# Redesigning a minibinder for TsaE

The target is the tRNA threonylcarbamoyladenosine biosynthesis protein TsaE from Actinomycetes.

Target sequence: MKLTIESAEQMEQFGSKLAALLKPGDLVLLAGPLGAGKTTLTRGIGRGLSAEGTIQSPTFVLARTHKIKNGKLVHVDAYRLSSAVELDDLDIDFENSIVIVEWARDFLAGYSENYLTLEIDRTKEDDSRIVNLIPTGERWQGVSFDSLN

Starting binder: SIEELREAIREFRRLKEVVLRAYDRFEREVRRRGAGPGAEAVRDEFRAAYNTLDDLEYLVEEELEAAQ

Predicted structure:
Amino acid sequence: MKLTIESAEQMEQFGSKLAALLKPGDLVLLAGPLGAGKTTLTRGIGRGLSAEGTIQSPTFVLARTHKIKNGKLVHVDAYRLSSAVELDDLDIDFENSIVIVEWARDFLAGYSENYLTLEIDRTKEDDSRIVNLIPTGERWQGVSFDSLN
Amino acid sequence: SIEELREAIREFRRLKEVVLRAYDRFEREVRRRGAGPGAEAVRDEFRAAYNTLDDLEYLVEEELEAAQ
């Protein structure tokens, strides 16, 4: 499923709408170049979940955790991770967490049986972004994404 | 004033664009010649600079929202 997002405000709004489809145990993988809007999207998700605290890029600490109503939002920067074992070493409570991974790479495909991948590309012509939403696994079977349009 | 916050947001947006342009020039040269031993450190610093400006813009946007 591909969507065009025309501004940072729309990227945040998209994230807030996406949050309504997420629950603890979900893994969301964000891929895209520097400046694609990965953190903006994560801020939108955090807003939609009423996450506590300020959502800032976790570049230097690898992961930041925010309380939400029924668990945690865990925000991860995978840029320097070289294997799935290194993600395991972060000791994330996946059962009780919605986990958002920025800079998701190919080794994270297959890390879990169920996940949602968002590929974010910049267009050459303006500030718009193309978001490709790719669900994987039975968790997403029968889930409608029509609310995101 | 509200206008000062709006101008600060515009300045952070301009700085983000400058960082991305410089980063694109760096990566073009690395593609052409190959990466030297310090290339990953340069990438780290570009990411850090961009993310700091992006966080500042966001925080000032929150201040603007609170002032309205």

Every structure and outcome here is a model's prediction, and none has been checked by experiment.

## Round 1: D24Q and Y50S

Problem: What happens with D24Q in the binder's first helix and Y50S in its second?

Solution: Predicted affinity is lower, so the starting design remains the running best. Binder Asp24 normally forms a salt bridge with target Arg122, while Tyr50 rests against the target's Leu34 and Gly35 loop. Losing the charge or the ring could be responsible, but the variant cannot be placed reliably enough to tell.

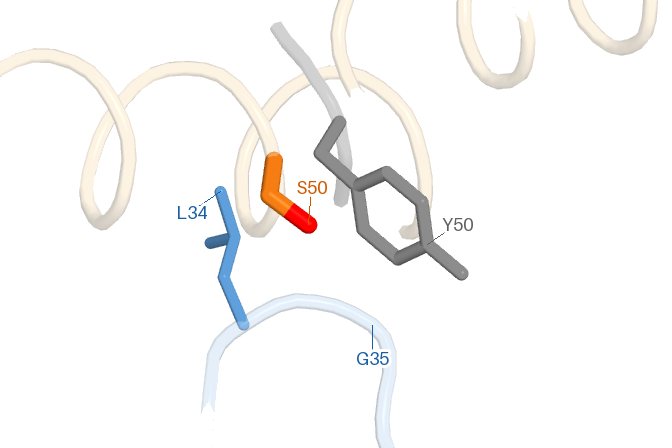
Y50S beside target Leu34 and Gly35, with the old side chain gray, the new one orange and target residues blue. Only one of the repeated predictions is pictured each time, with dashes for its possible hydrogen bonds; the text goes by what most predictions agree on, which may be fewer bonds.

## Round 2: R43S, R47W and Y50F

Problem: How does the second helix respond to R43S, R47W and Y50F?

Solution: The set is expected to hurt and is dropped. Binder Arg47 pairs with target Asp77 and lies against Tyr79 and Trp103. Tryptophan cannot supply that positive charge, a plausible cost, although the variant's binding geometry is uncertain and the other replacements may contribute.

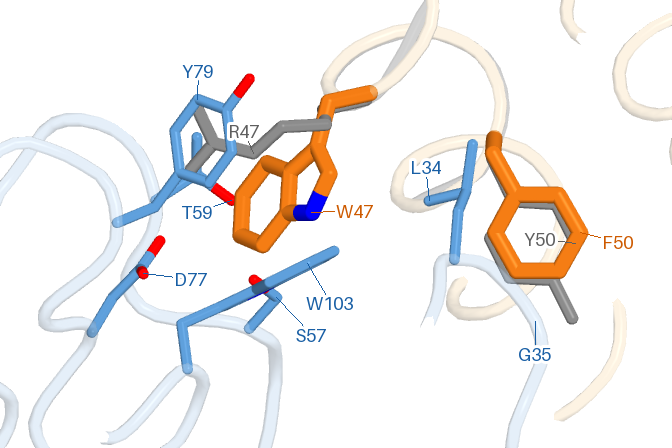
R47W and Y50F amid target Leu34, Gly35, Asp77, Tyr79 and Trp103.

## Round 3: R43M, Y50W and E62D

Problem: What follows from R43M, Y50W and E62D, all in the second helix?

Solution: Predicted affinity is about the same, and the running best stands. Binder Trp50 still covers target Leu34 and Gly35, suggesting room for a larger ring. Binder Met43, like the arginine before it, only grazes target Tyr79. The shorter Asp62 gives up a salt bridge to target Arg47 without an evident net penalty.

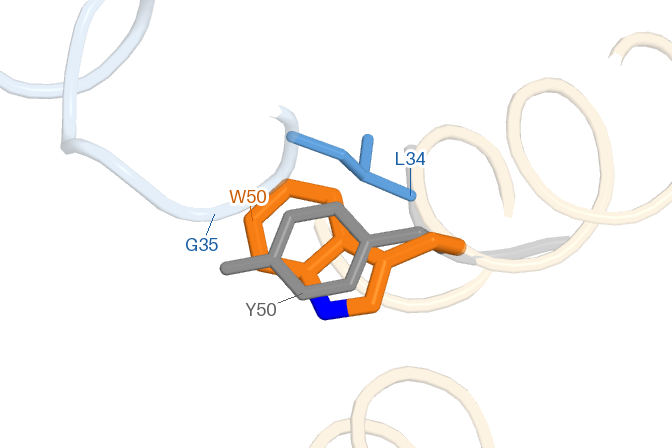
Y50W next to target Leu34 and Gly35.

## Round 4: D44R, R47W and Y50I

Problem: Do D44R, R47W and Y50I help or hurt?

Solution: This variant is expected to be a weaker binder and is set aside. No dependable complex emerges, but the original contacts suggest reasons. D44R puts a positive charge where binder Asp44 pairs with target Arg80, R47W again removes the partner of target Asp77, and Y50I takes away the ring beside target Leu34.

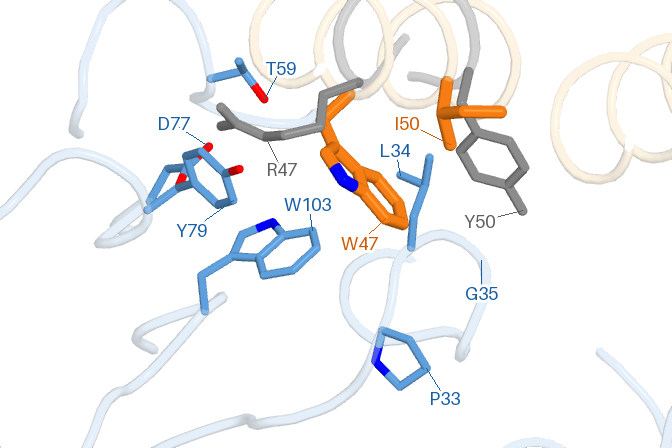
R47W and Y50I, superimposed on the earlier design's pose, near target Leu34, Gly35, Asp77 and Trp103.

## Round 5: D44F, A48I and D54L

Problem: What comes of making the second helix more hydrophobic with D44F, A48I and D54L?

Solution: The combination is predicted to improve binding and becomes the running best. Binder Phe44 packs against target Arg80 in place of a salt bridge, and Ile48 offers target Phe60 a larger side chain than alanine does. Binder Leu54 meets target Thr39, giving up the aspartate's bridge to target Arg43. Added nonpolar packing may outweigh the lost charge pairs, though no single replacement can take the credit.

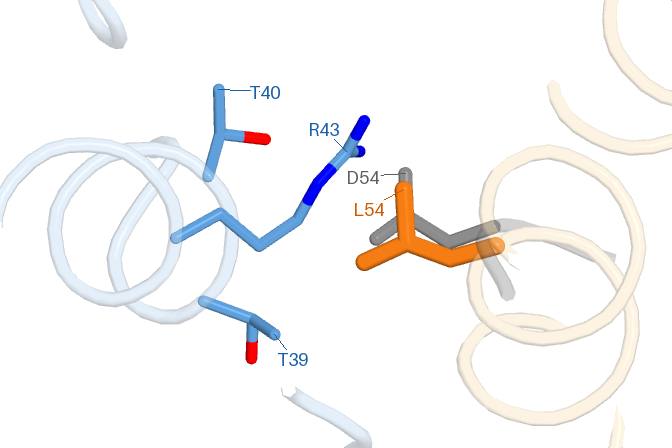
D54L with target Thr39, Thr40 and Arg43.

## Round 6: R43F, R47K and N51D

Problem: On this new background, what do R43F, R47K and N51D do?

Solution: Predicted affinity is higher, and all three are carried forward. Binder Lys47 keeps the contacts with target Asp77 and Tyr79 while adding packing against Leu34 and Trp103 and a hydrogen bond to Thr59. Binder Phe44 also gains target Thr59 and Tyr79, whereas Phe43 stays peripheral. Binder Asp51 retains a hydrogen bond to target Thr59, loses one to Ser57 and sits near the like-charged Asp77. The nearby lysine may offset that repulsion.

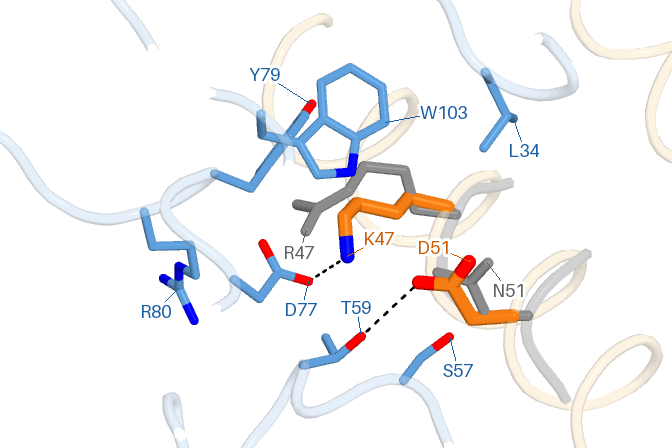
R47K and N51D among target Leu34, Ser57, Thr59, Asp77, Tyr79 and Trp103.

## Round 7: L20F, E40F and Y50F

Problem: How does the binder fare with phenylalanines in both helices, through L20F, E40F and Y50F?

Solution: The change is computed to be strongly unfavorable and is discarded. Binder Leu20 and Tyr50 share the target's Leu34 and Gly35 loop, so a bulkier residue 20 might crowd it. Phe40 also cannot reproduce the glutamate's hydrogen bond to target Tyr79. Without a trustworthy model of the complex, these explanations remain guesses.

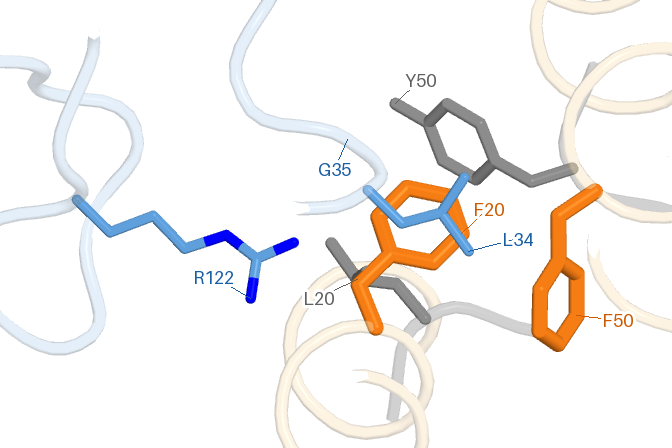
L20F and Y50F near target Leu34, Gly35 and Arg122.

## Round 8: Y50S, D51H and E62K

Problem: What should we expect from Y50S, D51H and E62K?

Solution: Predicted affinity is far lower, leaving the running best in place. Three sites change together: binder Tyr50 at target Leu34, binder Asp51 at target Thr59, and binder Glu62, which by now hydrogen-bonds to target Thr54. The new contacts are unresolved. Serine at position 50 has accompanied two setbacks, hinting that the ring matters.

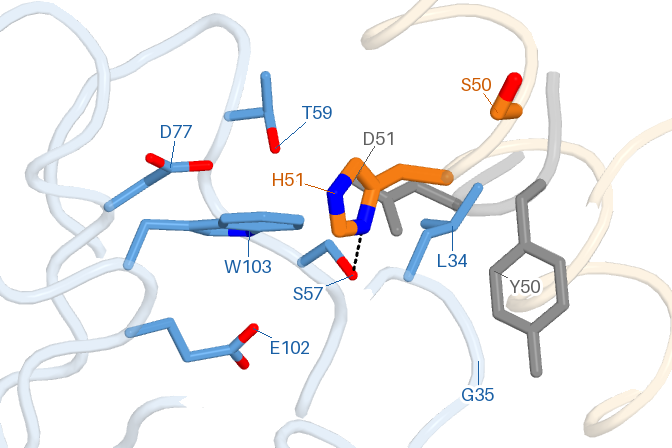
D51H and Y50S with target Leu34, Gly35, Ser57, Thr59 and Asp77.

## Round 9: I48V and L54D

Problem: What if I48V trims one side chain while L54D restores a starting residue?

Solution: The pair is computed to be roughly neutral and is not adopted. Binder Val48 still reaches target Phe60. Binder Asp54 and Asp55 both gain salt bridges to target Arg43, while binder Glu61 loses its own. Gains and losses may simply cancel.

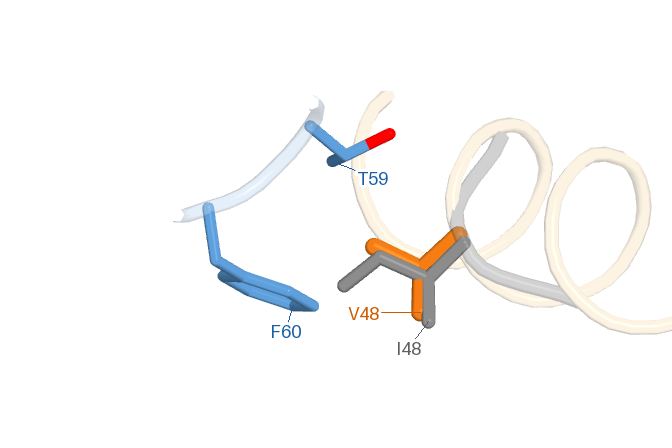
I48V beside target Thr59 and Phe60.

## Round 10: Y23H and E62L

Problem: Which way do Y23H in the first helix and E62L in the second move the prediction?

Solution: Together they are expected to help, and both join the running best. Binder His23 keeps the tyrosine's contact with target Leu34, while Leu62 loses a hydrogen bond and merely brushes target Thr54. Nearby, binder Tyr58 settles against that threonine and Asp55 pairs with target Arg43, but binder Glu61 and Glu65 lose salt bridges. These mixed changes do not clearly explain the gain.

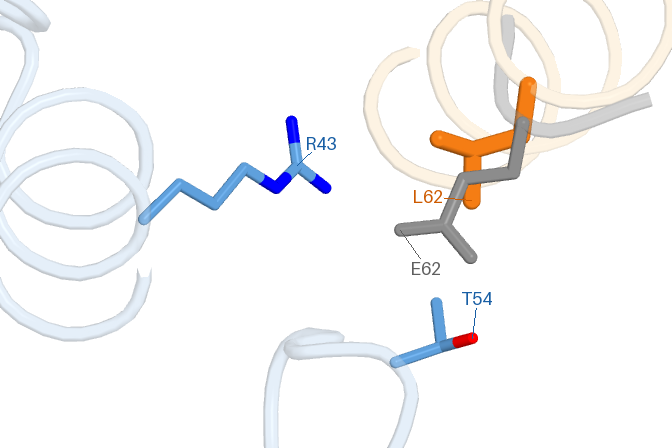
E62L near target Arg43 and Thr54.

## Round 11: K47A and L54E

Problem: What is the effect of K47A with L54E?

Solution: They are predicted to impair binding severely, and neither is kept. Binder Ala47 hardly reaches target Leu34 and loses the lysine's contacts with Thr59, Asp77, Tyr79 and Trp103. It probably also leaves binder Asp51 and target Asp77 without a balancing charge. A new hydrogen bond from binder Glu54 to target Thr40 apparently cannot compensate.

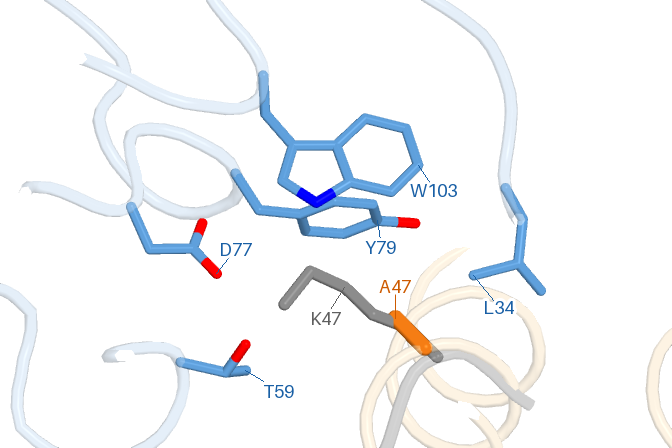
K47A among target Leu34, Thr59, Asp77, Tyr79 and Trp103.

## Round 12: L20Y, F43R and Y58Q

Problem: How does a variant carrying L20Y, F43R and Y58Q compare?

Solution: It is expected to be a weaker binder, so the running best holds. Binder Gln58 hydrogen-bonds to target Arg43 and the Ile55 backbone, but lacks the tyrosine's packing against Thr54. Binder Tyr20 touches target Arg122 while leaving Leu34 and Gly35, and binder Glu17 displaces Asp24 as that arginine's partner. Binder position 43 remains marginal. The lost packing seems to outweigh the added hydrogen bonds.

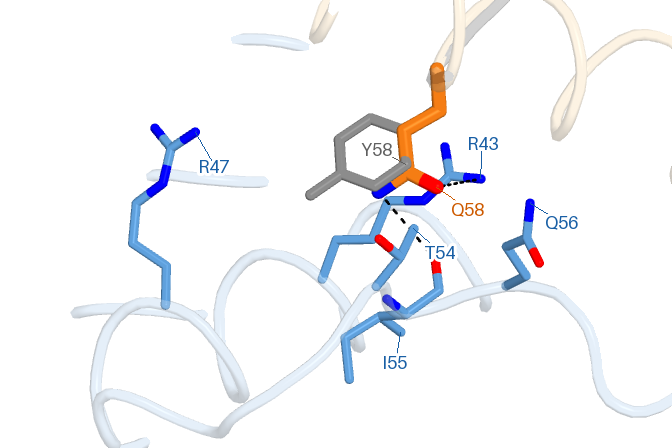
Y58Q with target Arg43, Thr54 and Ile55.

## Round 13: F44M, E45A and K47R

Problem: What happens with the closely spaced replacements F44M, E45A and K47R?

Solution: Predicted affinity is much lower, and the set is rejected. Binder Arg47 preserves the salt bridge to target Asp77 and the hydrogen bond to Thr59, but misses Leu34. Binder Met44 keeps target Tyr79 and Arg80 but loses Thr59, and position 45 makes no lasting contact either way. Such modest differences only partly explain so large a drop, though round 6 also points toward lysine over arginine.

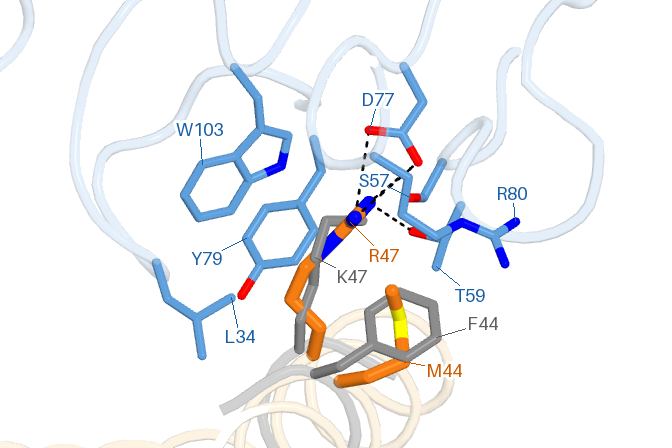
K47R and F44M amid target Leu34, Thr59, Asp77, Tyr79 and Arg80.

## Round 14: D24E, K47V and Y58D

Problem: Where do D24E, K47V and Y58D take the design?

Solution: They are expected to hurt badly and are left behind. How this variant would sit on the target is unclear. Binder Glu24 conserves its charge, but Val47 cannot pair with target Asp77, and Asp58 has no ring to lay against target Arg43 and Thr54. The missing lysine is a likely contributor, as in round 11.

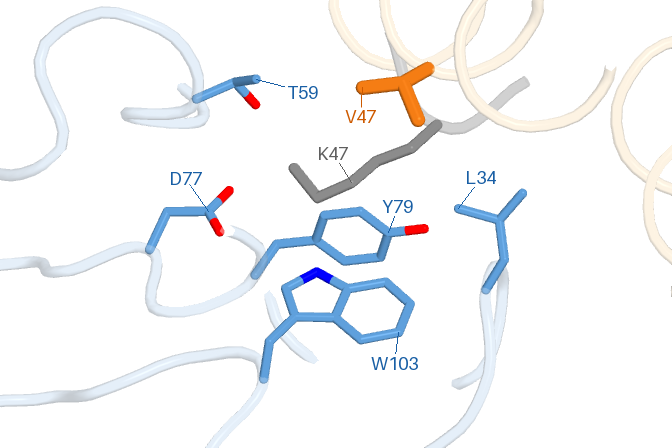
K47V, overlaid on the earlier design's pose, with target Leu34, Thr59, Asp77, Tyr79 and Trp103.

## Round 15: S1G, A8R and L54D

Problem: What if L54D comes with S1G at the binder's amino terminus and A8R in its first helix?

Solution: This combination is computed to be favorable and becomes the running best. Binder Asp54 exchanges packing against target Thr39 for a salt bridge to Arg43, and binder Glu65 regains its bridge to target Arg47. Binder positions 1 and 8 have no consistent target contact. Charge pairing may help, but L54D brought no net gain alongside I48V, so its own contribution is unsettled.

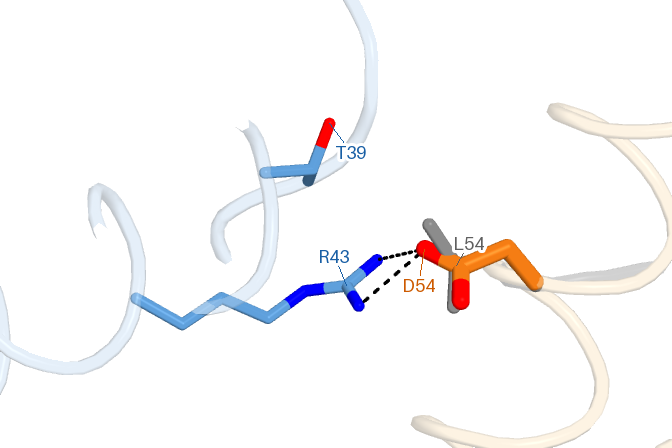
L54D beside target Thr39 and Arg43.

## Round 16: L20D, F43Y and D51I

Problem: What results from L20D, F43Y and D51I?

Solution: The variant is expected to be a far weaker binder and is not retained. Binder Asp20 pairs with target Arg122 at the expense of packing against Leu34 and Gly35. Binder Ile51 touches target Ser57 and Thr59, but its side chain cannot hydrogen-bond, and Tyr43 stays peripheral. Binder Phe44 also loses target Phe60, and binder Asp55 its hydrogen bond to the target's Ser57 backbone. Both the nonpolar patch and the polar one appear poorly matched.

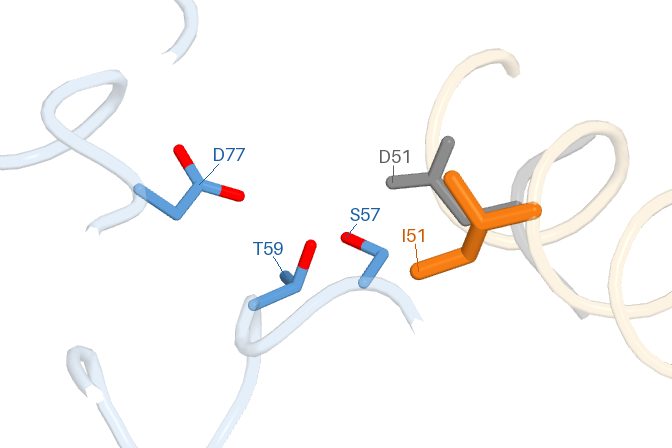
D51I near target Ser57, Thr59 and Asp77.

## What the predictions favor

The overall best design comes from round 15, with predicted affinity far higher than at the start. It carries S1G, A8R, Y23H, R43F, D44F, R47K, A48I, N51D and E62L.

Final binder: GIEELRERIREFRRLKEVVLRAHDRFEREVRRRGAGPGAEAVFFEFKIAYDTLDDLEYLVELELEAAQ

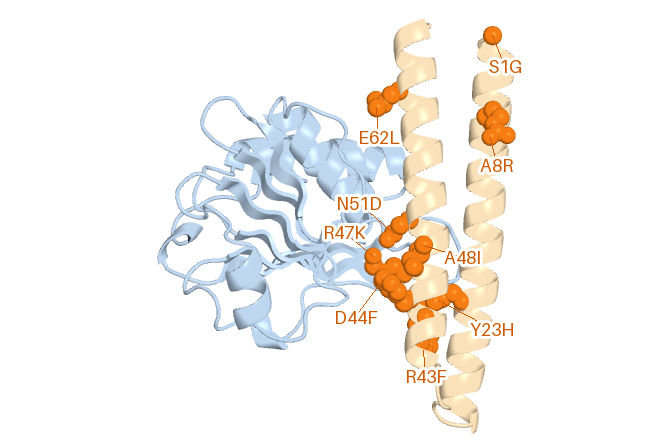
The final complex, with the target pale blue, the binder pale orange and side chains that differ from the start as orange spheres.

Because replacements came in groups, each preference is an inference. At the center, the predictions favor binder Lys47, whose charge meets target Asp77 while its chain lies among Leu34, Tyr79 and Trp103. Around it, they favor aromatic Phe44 against target Tyr79 and Arg80, nonpolar Ile48 against target Phe60, and a hydrogen-bond acceptor such as Asp51 for target Thr59.

The target's Leu34 and Gly35 loop appears to want binder Leu20 and a large ring at position 50, tyrosine or tryptophan. Binder His23 adds packing there, and Asp24 pairs with target Arg122. The target's Arg43 and Arg47 suit acidic partners at binder positions 54, 55 and 65, although leucine is tolerated at 54, and binder Tyr58 supplies a ring against target Arg43 and Thr54.

The predictions argue against replacing binder Lys47, even with arginine, exchanging Leu20 for an aromatic or acidic residue, removing the rings at 44, 50 or 58, or making position 51 nonpolar.